# Designing a minibinder for a GyrI-like protein

Our target is a GyrI-like domain-containing protein from Actinomycetes.

Target sequence: MTSIRIIEGTEQPTAGIRERVRMDDLASFFSRAFHDTLEALQEQGVSASGAPFGKYYGTPTETVDVEAGYPIVTHFVPTRNVISGMLPAGRRLEATHVGPYKTIGSTYADAARLMSEANLAPAGLMWESYLSDPTTDPDPQHLLTRICWPVTKTATTSKHEDRR

Starting binder: MRRRRRRRGRNRRRRRLRDEMLEEFKEQLKDQVKKMRKVLDKFKKKNGDGDDDDDDDEYALLELFLWMLLLDVISAFVFWMIFLFS

Modelled complex:
Amino acid sequence: MTSIRIIEGTEQPTAGIRERVRMDDLASFFSRAFHDTLEALQEQGVSASGAPFGKYYGTPTETVDVEAGYPIVTHFVPTRNVISGMLPAGRRLEATHVGPYKTIGSTYADAARLMSEANLAPAGLMWESYLSDPTTDPDPQHLLTRICWPVTKTATTSKHEDRR
Amino acid sequence: MRRRRRRRGRNRRRRRLRDEMLEEFKEQLKDQVKKMRKVLDKFKKKNGDGDDDDDDDEYALLELFLWMLLLDVISAFVFWMIFLFS
Repeated sequence: MTSIRIIEGTEQPTAGIRERVRMDDLASFFSRAFHDTLEALQEQGVSASGAPFGKYYGTPTETVDVEAGYPIVTHFVPTRNVISGMLPAGRRLEATHVGPYKTIGSTYADAARLMSEANLAPAGLMWESYLSDPTTDPDPQHLLTRICWPVTKTATTSKHEDRR
Repeated sequence: MRRRRRRRGRNRRRRRLRDEMLEEFKEQLKDQVKKMRKVLDKFKKKNGDGDDDDDDDEYALLELFLWMLLLDVISAFVFWMIFLFS
């Protein structure tokens, strides 16, 4: 069962790697990004404060603008290709998805419906946090993914407010 | 000696599993990219006659739907990759 809410989220500092990546290179990107980010954190004595994330910018094409890494609570100095970043504060849709099979598609469909009902649209970026640990619970039906989608008022909201 | 052989066998099995997952991921992603192209083509055909006022809402819905198609595959892969590296 999933839950979906519009919330006012807080800022979350991060460390990670951001690249424009061809679809064929996504697997190697994620492997390198998570590994190299953890190494950089360990070198500086900075601890990851939570689950790894994938953050996606703009509209996907044959390439995607993607950032992958870890949340942090202490200052991190960028090193090599590992950068400081943030999961931005502000109004966002937040969903928690349970399970792997076709279920994330239904969660996104529910998110789109909620945004439409609230006269909101995606603000041009989103991220996922991979909350579960498959080494302690390997049942794919128990996988937990948090989805966060910053939102803004739609142009249709302006037209609807005029009419009302 | 026996311990070293079992460790080598585990490493080969883990590498083989990783390679199989990578190939499956690439194949599934290829299918989703085909779906994405079809959605883009349909969107272009519809919007060739469109009103500018509605374009922002339609682009936002298009972006959401495209990420939905890709993340269905990408998210599953990221979970398995985390599992294999843990």

Every structure and binding effect we discuss is a computed prediction rather than a measurement.

## 1. Position 67

We begin with W67M, and the modelled interaction gets weaker. In the binder's second helix, Trp67 rests against the target's Tyr56, Pro60, Val64 and Trp149 and hydrogen-bonds to the Gly58 backbone. Methionine has neither the broad ring nor its hydrogen-bond donor, and the candidate cannot be placed reliably. The starting design remains the parent.

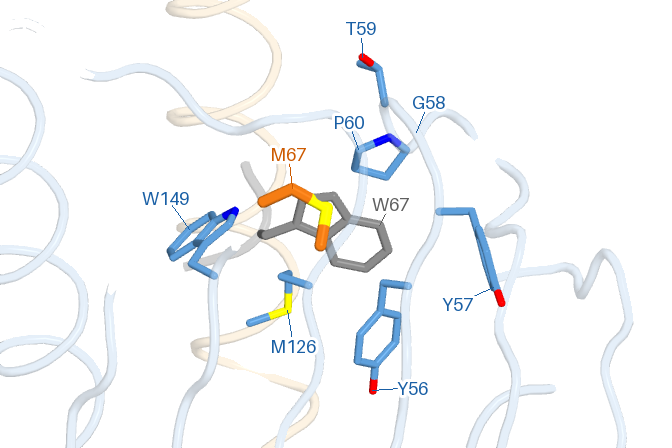
W67M near Tyr56, Gly58, Pro60 and Trp149, with the old side chain gray, the new one orange and target residues blue. Each close-up shows one of several predicted models, with close polar atoms joined by dashes; some don't hold up in repeat predictions, and the text doesn't count them.

## 2. Positions 37 and 66

With R37I/L66F, predicted affinity decreases sharply. Arg37, in the binder's first helix, forms a salt bridge with target Glu62, while Leu66 touches target Pro60. Isoleucine removes the charge and phenylalanine adds bulk. Either could be responsible, and the binding arrangement is now uncertain.

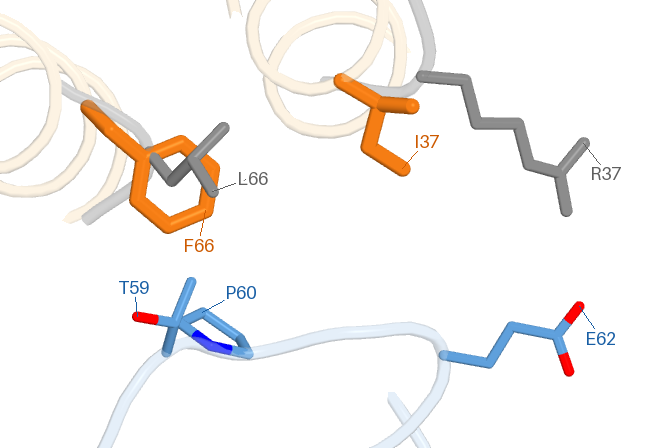
R37I/L66F beside target Thr59, Pro60 and Glu62.

## 3. Position 74

I74D is predicted to be severely damaging. Ile74 lies against the target's Leu26 and Phe30, greasy neighbors that offer aspartate no compensation for leaving water. That probably explains why no convincing complex emerges.

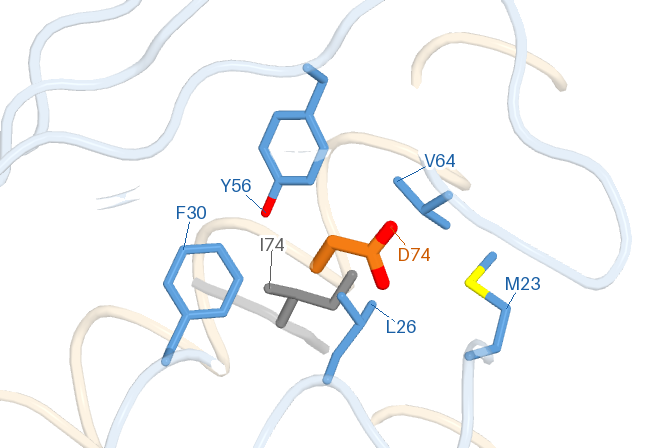
I74D with target Met23, Leu26 and Phe30.

## 4. Positions 71 and 79

L71A/F79Q comes out far behind in the prediction, with no dependable placement. In the parent, Leu71 meets target Tyr56, Tyr108, Met126 and Glu128, and Phe79 meets Tyr130, Ser132, Leu143 and Thr145. Two hydrophobic side chains go at once, so we cannot divide the blame.

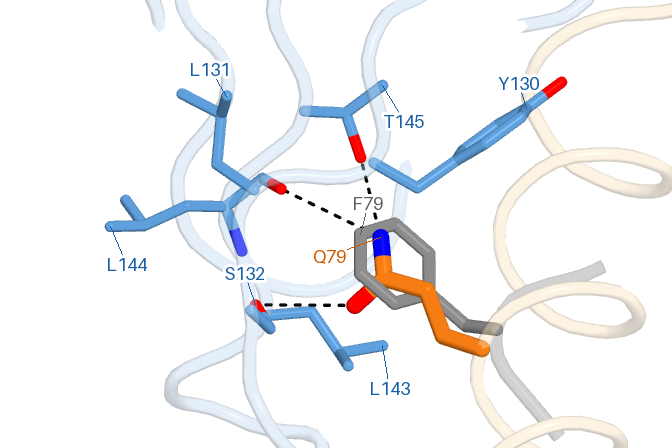
F79Q near target Tyr130, Ser132, Leu143 and Thr145.

## 5. Position 79

Now take F79A: predicted affinity increases. Alanine gives up the ring's contacts and touches target Tyr101 instead, while binder Leu64 gains Pro122 and Leu71 loses Glu128. Perhaps the smaller side chain lets the helix settle better. The ring is evidently dispensable, which casts suspicion on L71A in the previous candidate, though glutamine at 79 is untested alone. This becomes the parent.

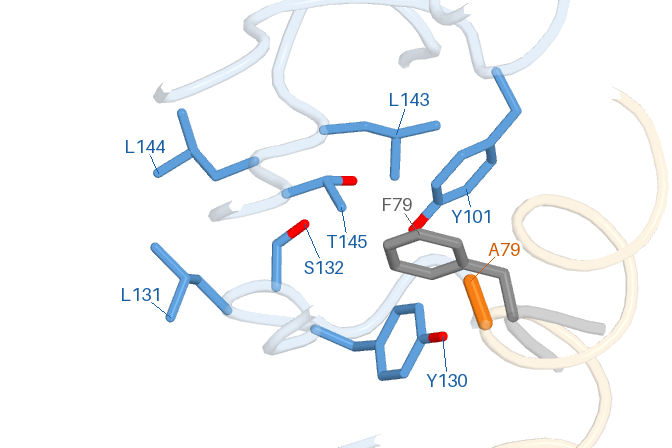
F79A with target Tyr101, Tyr130, Leu143 and Thr145.

## 6. Position 40

L40R is predicted to be helpful. Leu40, in the first helix, only grazes target Pro60; arginine also brushes Thr61 and Glu62. A positive charge near that glutamate may help, although no salt bridge appears. Elsewhere, binder Leu64 picks up Met115 and Ser75 picks up Tyr101. We carry the mutation forward.

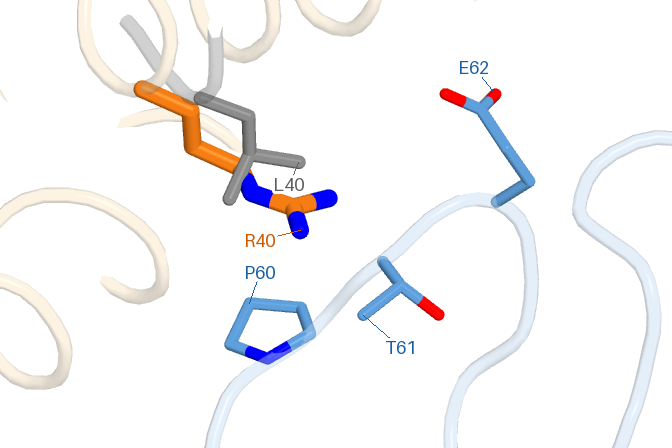
L40R alongside target Pro60, Thr61 and Glu62.

## 7. Positions 66 and 80

For L66E/W80H, the modelled interaction gets much weaker. Binder Leu66 and Trp80 each lean on a target proline, Pro60 and Pro134 respectively. Charged glutamate and the smaller, more polar histidine plausibly cover those rings less well, but the complex is too uncertain to tell us more.

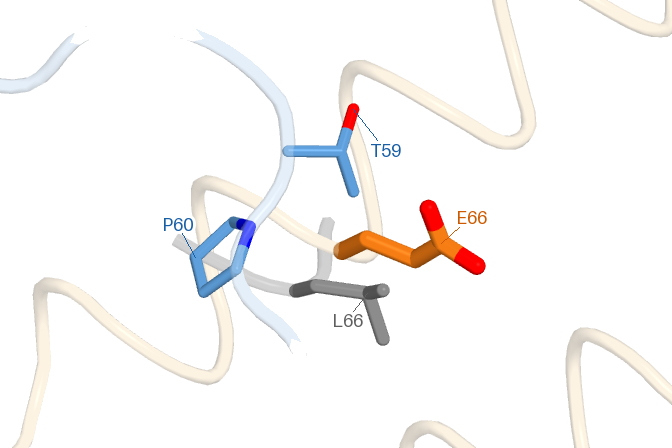
L66E next to target Thr59 and Pro60.

## 8. Positions 67 and 68

W67M/M68R is predicted to be very harmful. Met67 still reaches the target's Tyr56, Pro60 and Trp149 and adds Met126, but loses Val64 and the hydrogen bond to Gly58. Where Met68 touched target Tyr108 and Ala109, arginine retains only Tyr108. We have already seen W67M fall behind alone, so arginine's share is unclear.

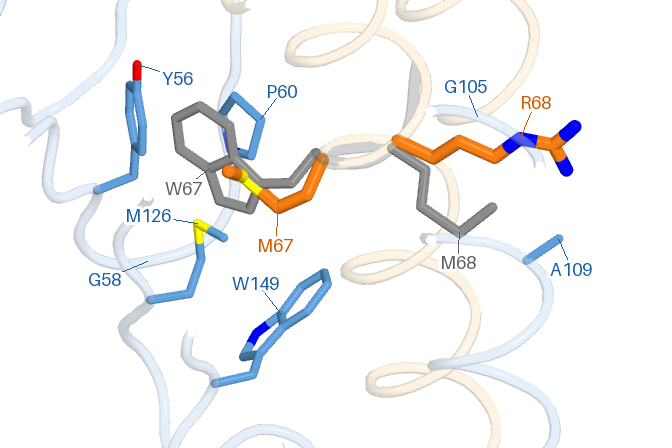
W67M/M68R among target Tyr56, Gly58, Ala109 and Trp149.

## 9. Position 71

L71Q comes out behind in the prediction. Glutamine keeps leucine's contacts with target Tyr56 and Tyr108 but loses Met126, and binder Glu63 drops its hydrogen bond to the Thr59 backbone. Together with the L71A pair, this suggests the site prefers a sizeable nonpolar side chain.

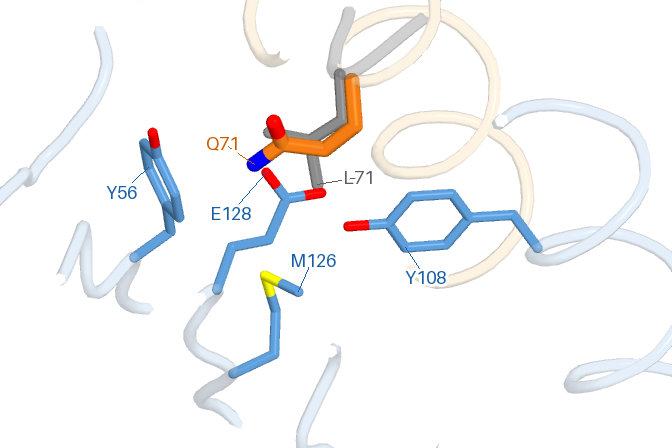
L71Q with target Tyr56, Tyr108, Met126 and Glu128.

## 10. Position 77

Predicted affinity decreases steeply with F77P. Phe77 covers target Ala27, whereas proline makes no lasting contact. Proline also lacks the backbone NH a helix relies on, so it may distort the binder's main binding helix.

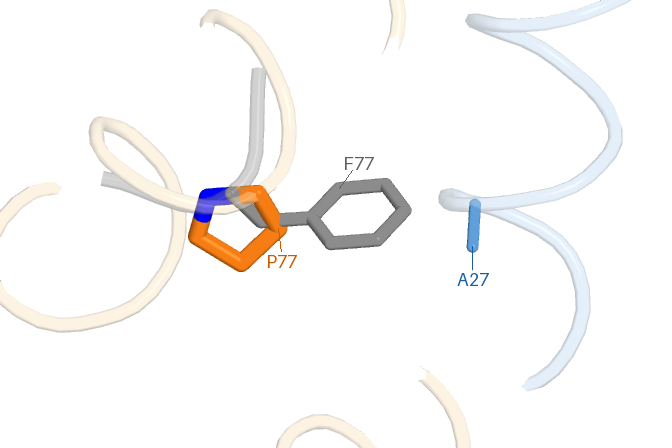
F77P opposite target Ala27.

## 11. Positions 36 and 72

Next is M36Q/D72Y, which is predicted to be highly damaging and yields no trustworthy arrangement. Binder Met36 rests on target Pro60 and Thr61, and Asp72 skims Tyr101, Lys102, Ile104 and Gly105. Glutamine makes the first contact more polar, while tyrosine might crowd the second. The pair does not separate those explanations.

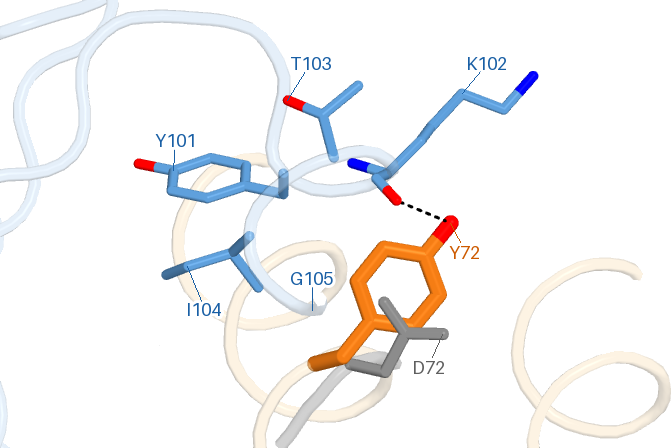
D72Y by target Tyr101, Lys102, Ile104 and Gly105.

## 12. Positions 33 and 67

Under V33A/W67R, the modelled interaction gets far weaker, leaving the binder's position unresolved. Alanine trims a valine that touches target Met23, and arginine brings charge to Trp67's largely hydrophobic site. The result fits a preference for tryptophan, though V33A may contribute.

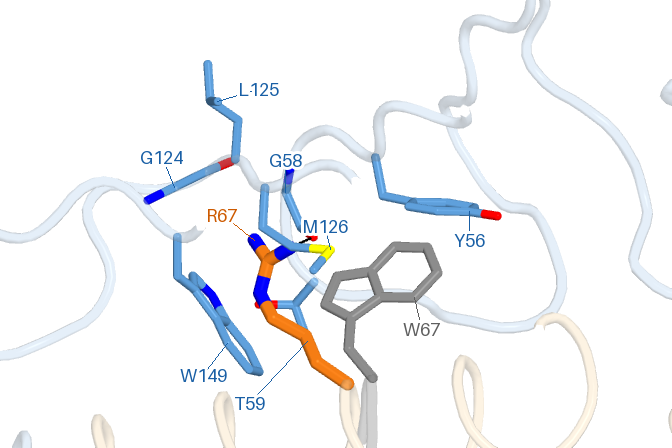
W67R near target Tyr56, Gly58, Met126 and Trp149.

## 13. Position 78

V78I is predicted to be harmful. Isoleucine touches the same target residues as valine: Phe30, Phe34 and Tyr130. Those contacts do not explain the decline. Possibly the extra carbon nudges the helix, since binder Glu63 loses its hydrogen bond to the Thr59 backbone.

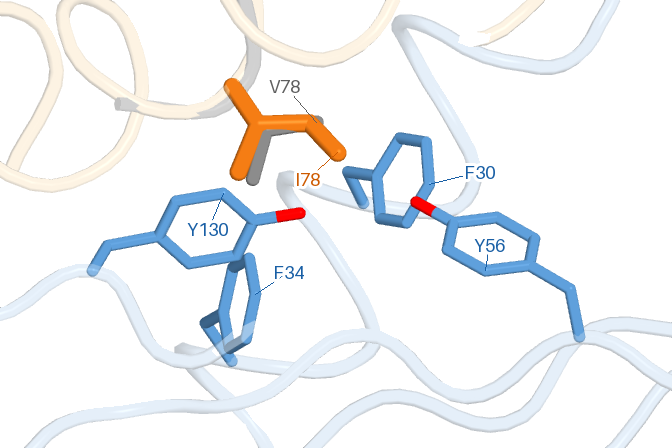
V78I among target Phe30, Phe34 and Tyr130.

## 14. Positions 53 and 68

D53E/M68G comes out ahead in the prediction. Asp53's salt bridge to target Lys159 disappears, and glutamate finds no stable partner. Glycine only grazes target Gly105 and Tyr108, where methionine packed against Tyr108 and Ala109. However, binder Ala60, Leu61 and Leu64 gain contacts with Pro122, Ala112 and Ala111, respectively, even as Trp67 loses Trp149 and Leu71 loses Met126. Removing bulk may let the helix reseat, but neither mutation is tested alone. Both enter the parent.

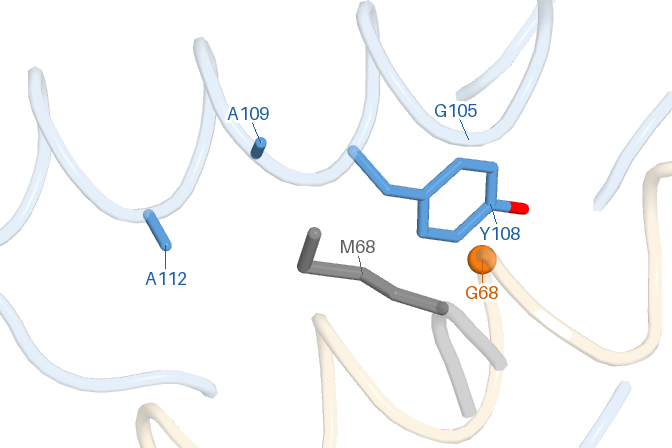
M68G facing target Gly105, Tyr108, Ala109 and Ala112.

## 15. Position 70

With L70F, predicted affinity decreases substantially. Phenylalanine keeps leucine's contacts with target Met23 and Pro60 and adds Leu26, Tyr56 and Val64. Notice, though, that binder Met36 loses Pro60 and Thr61, and Glu63 loses Gly58. The larger ring may gain its contacts by displacing its neighbors.

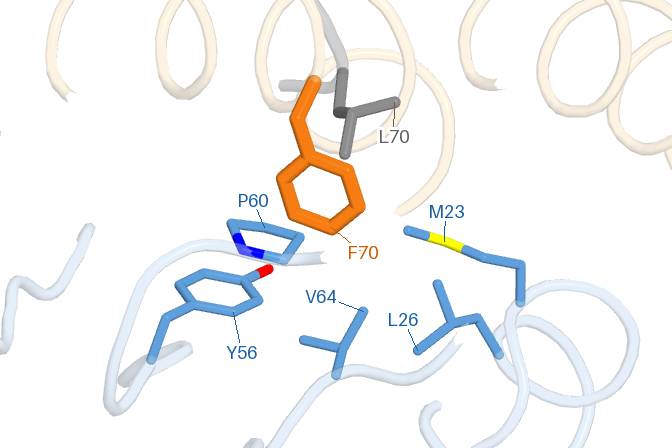
L70F surrounded by target Met23, Leu26, Tyr56, Pro60 and Val64.

## 16. Positions 75 and 76

S75T/A76G is predicted to be advantageous. Threonine preserves serine's hydrogen bond to target Glu128 and, with its added methyl, packs against Tyr101, Ile104 and Tyr130. Glycine loosens alanine's contact with Tyr101, while binder Trp80 gains Tyr101 and Pro138. Threonine's fit and the room glycine frees could both help. We keep the pair.

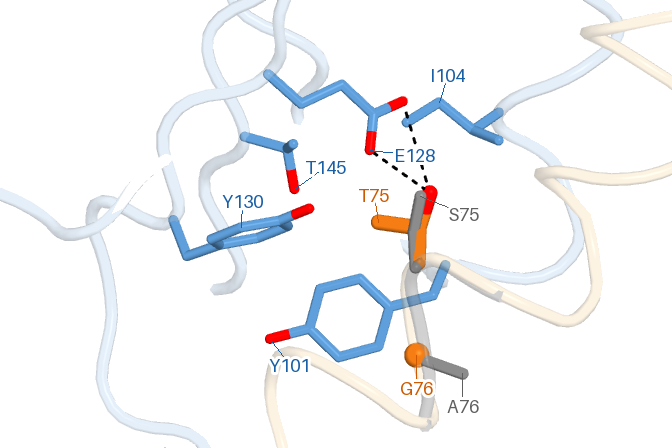
S75T/A76G with target Tyr101, Ile104, Glu128 and Tyr130.

## What the predictions favor

That candidate is the best overall. It carries L40R/D53E/M68G/S75T/A76G/F79A and comes out far ahead of the start in the prediction, with a confidently modelled interface.

Final binder: MRRRRRRRGRNRRRRRLRDEMLEEFKEQLKDQVKKMRKVRDKFKKKNGDGDDEDDDDEYALLELFLWGLLLDVITGFVAWMIFLFS

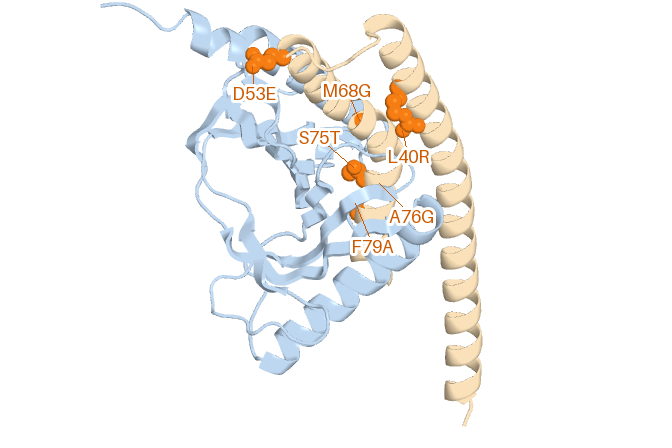
The whole final complex, with the target pale blue, the binder pale orange and side chains that differ from the start as orange spheres.

The predictions favor a hydrophobic face along the binder's second helix. Trp67 offers both a broad ring and a hydrogen bond to target Gly58. Leu70, Leu71, Ile74 and Val78 supply aliphatic side chains of suitable size, Phe77 covers target Ala27, and Leu64 sits against Ala112, Met115 and Trp149.

Polar groups are favored where they have partners: binder Thr75 with target Glu128, and Arg37 and Arg40 near Glu62. Position 79 does well with alanine. Glycine at 68 and 76 also appears to suit, though the evidence for those, and for Thr75 and Arg37, comes from paired mutations.

What the predictions discourage is replacing Trp67, putting polarity at 71 or charge at 74, breaking the helix with proline at 77, and enlarging 70 or 78. This target appears to want a closely seated helix, even when that means smaller side chains.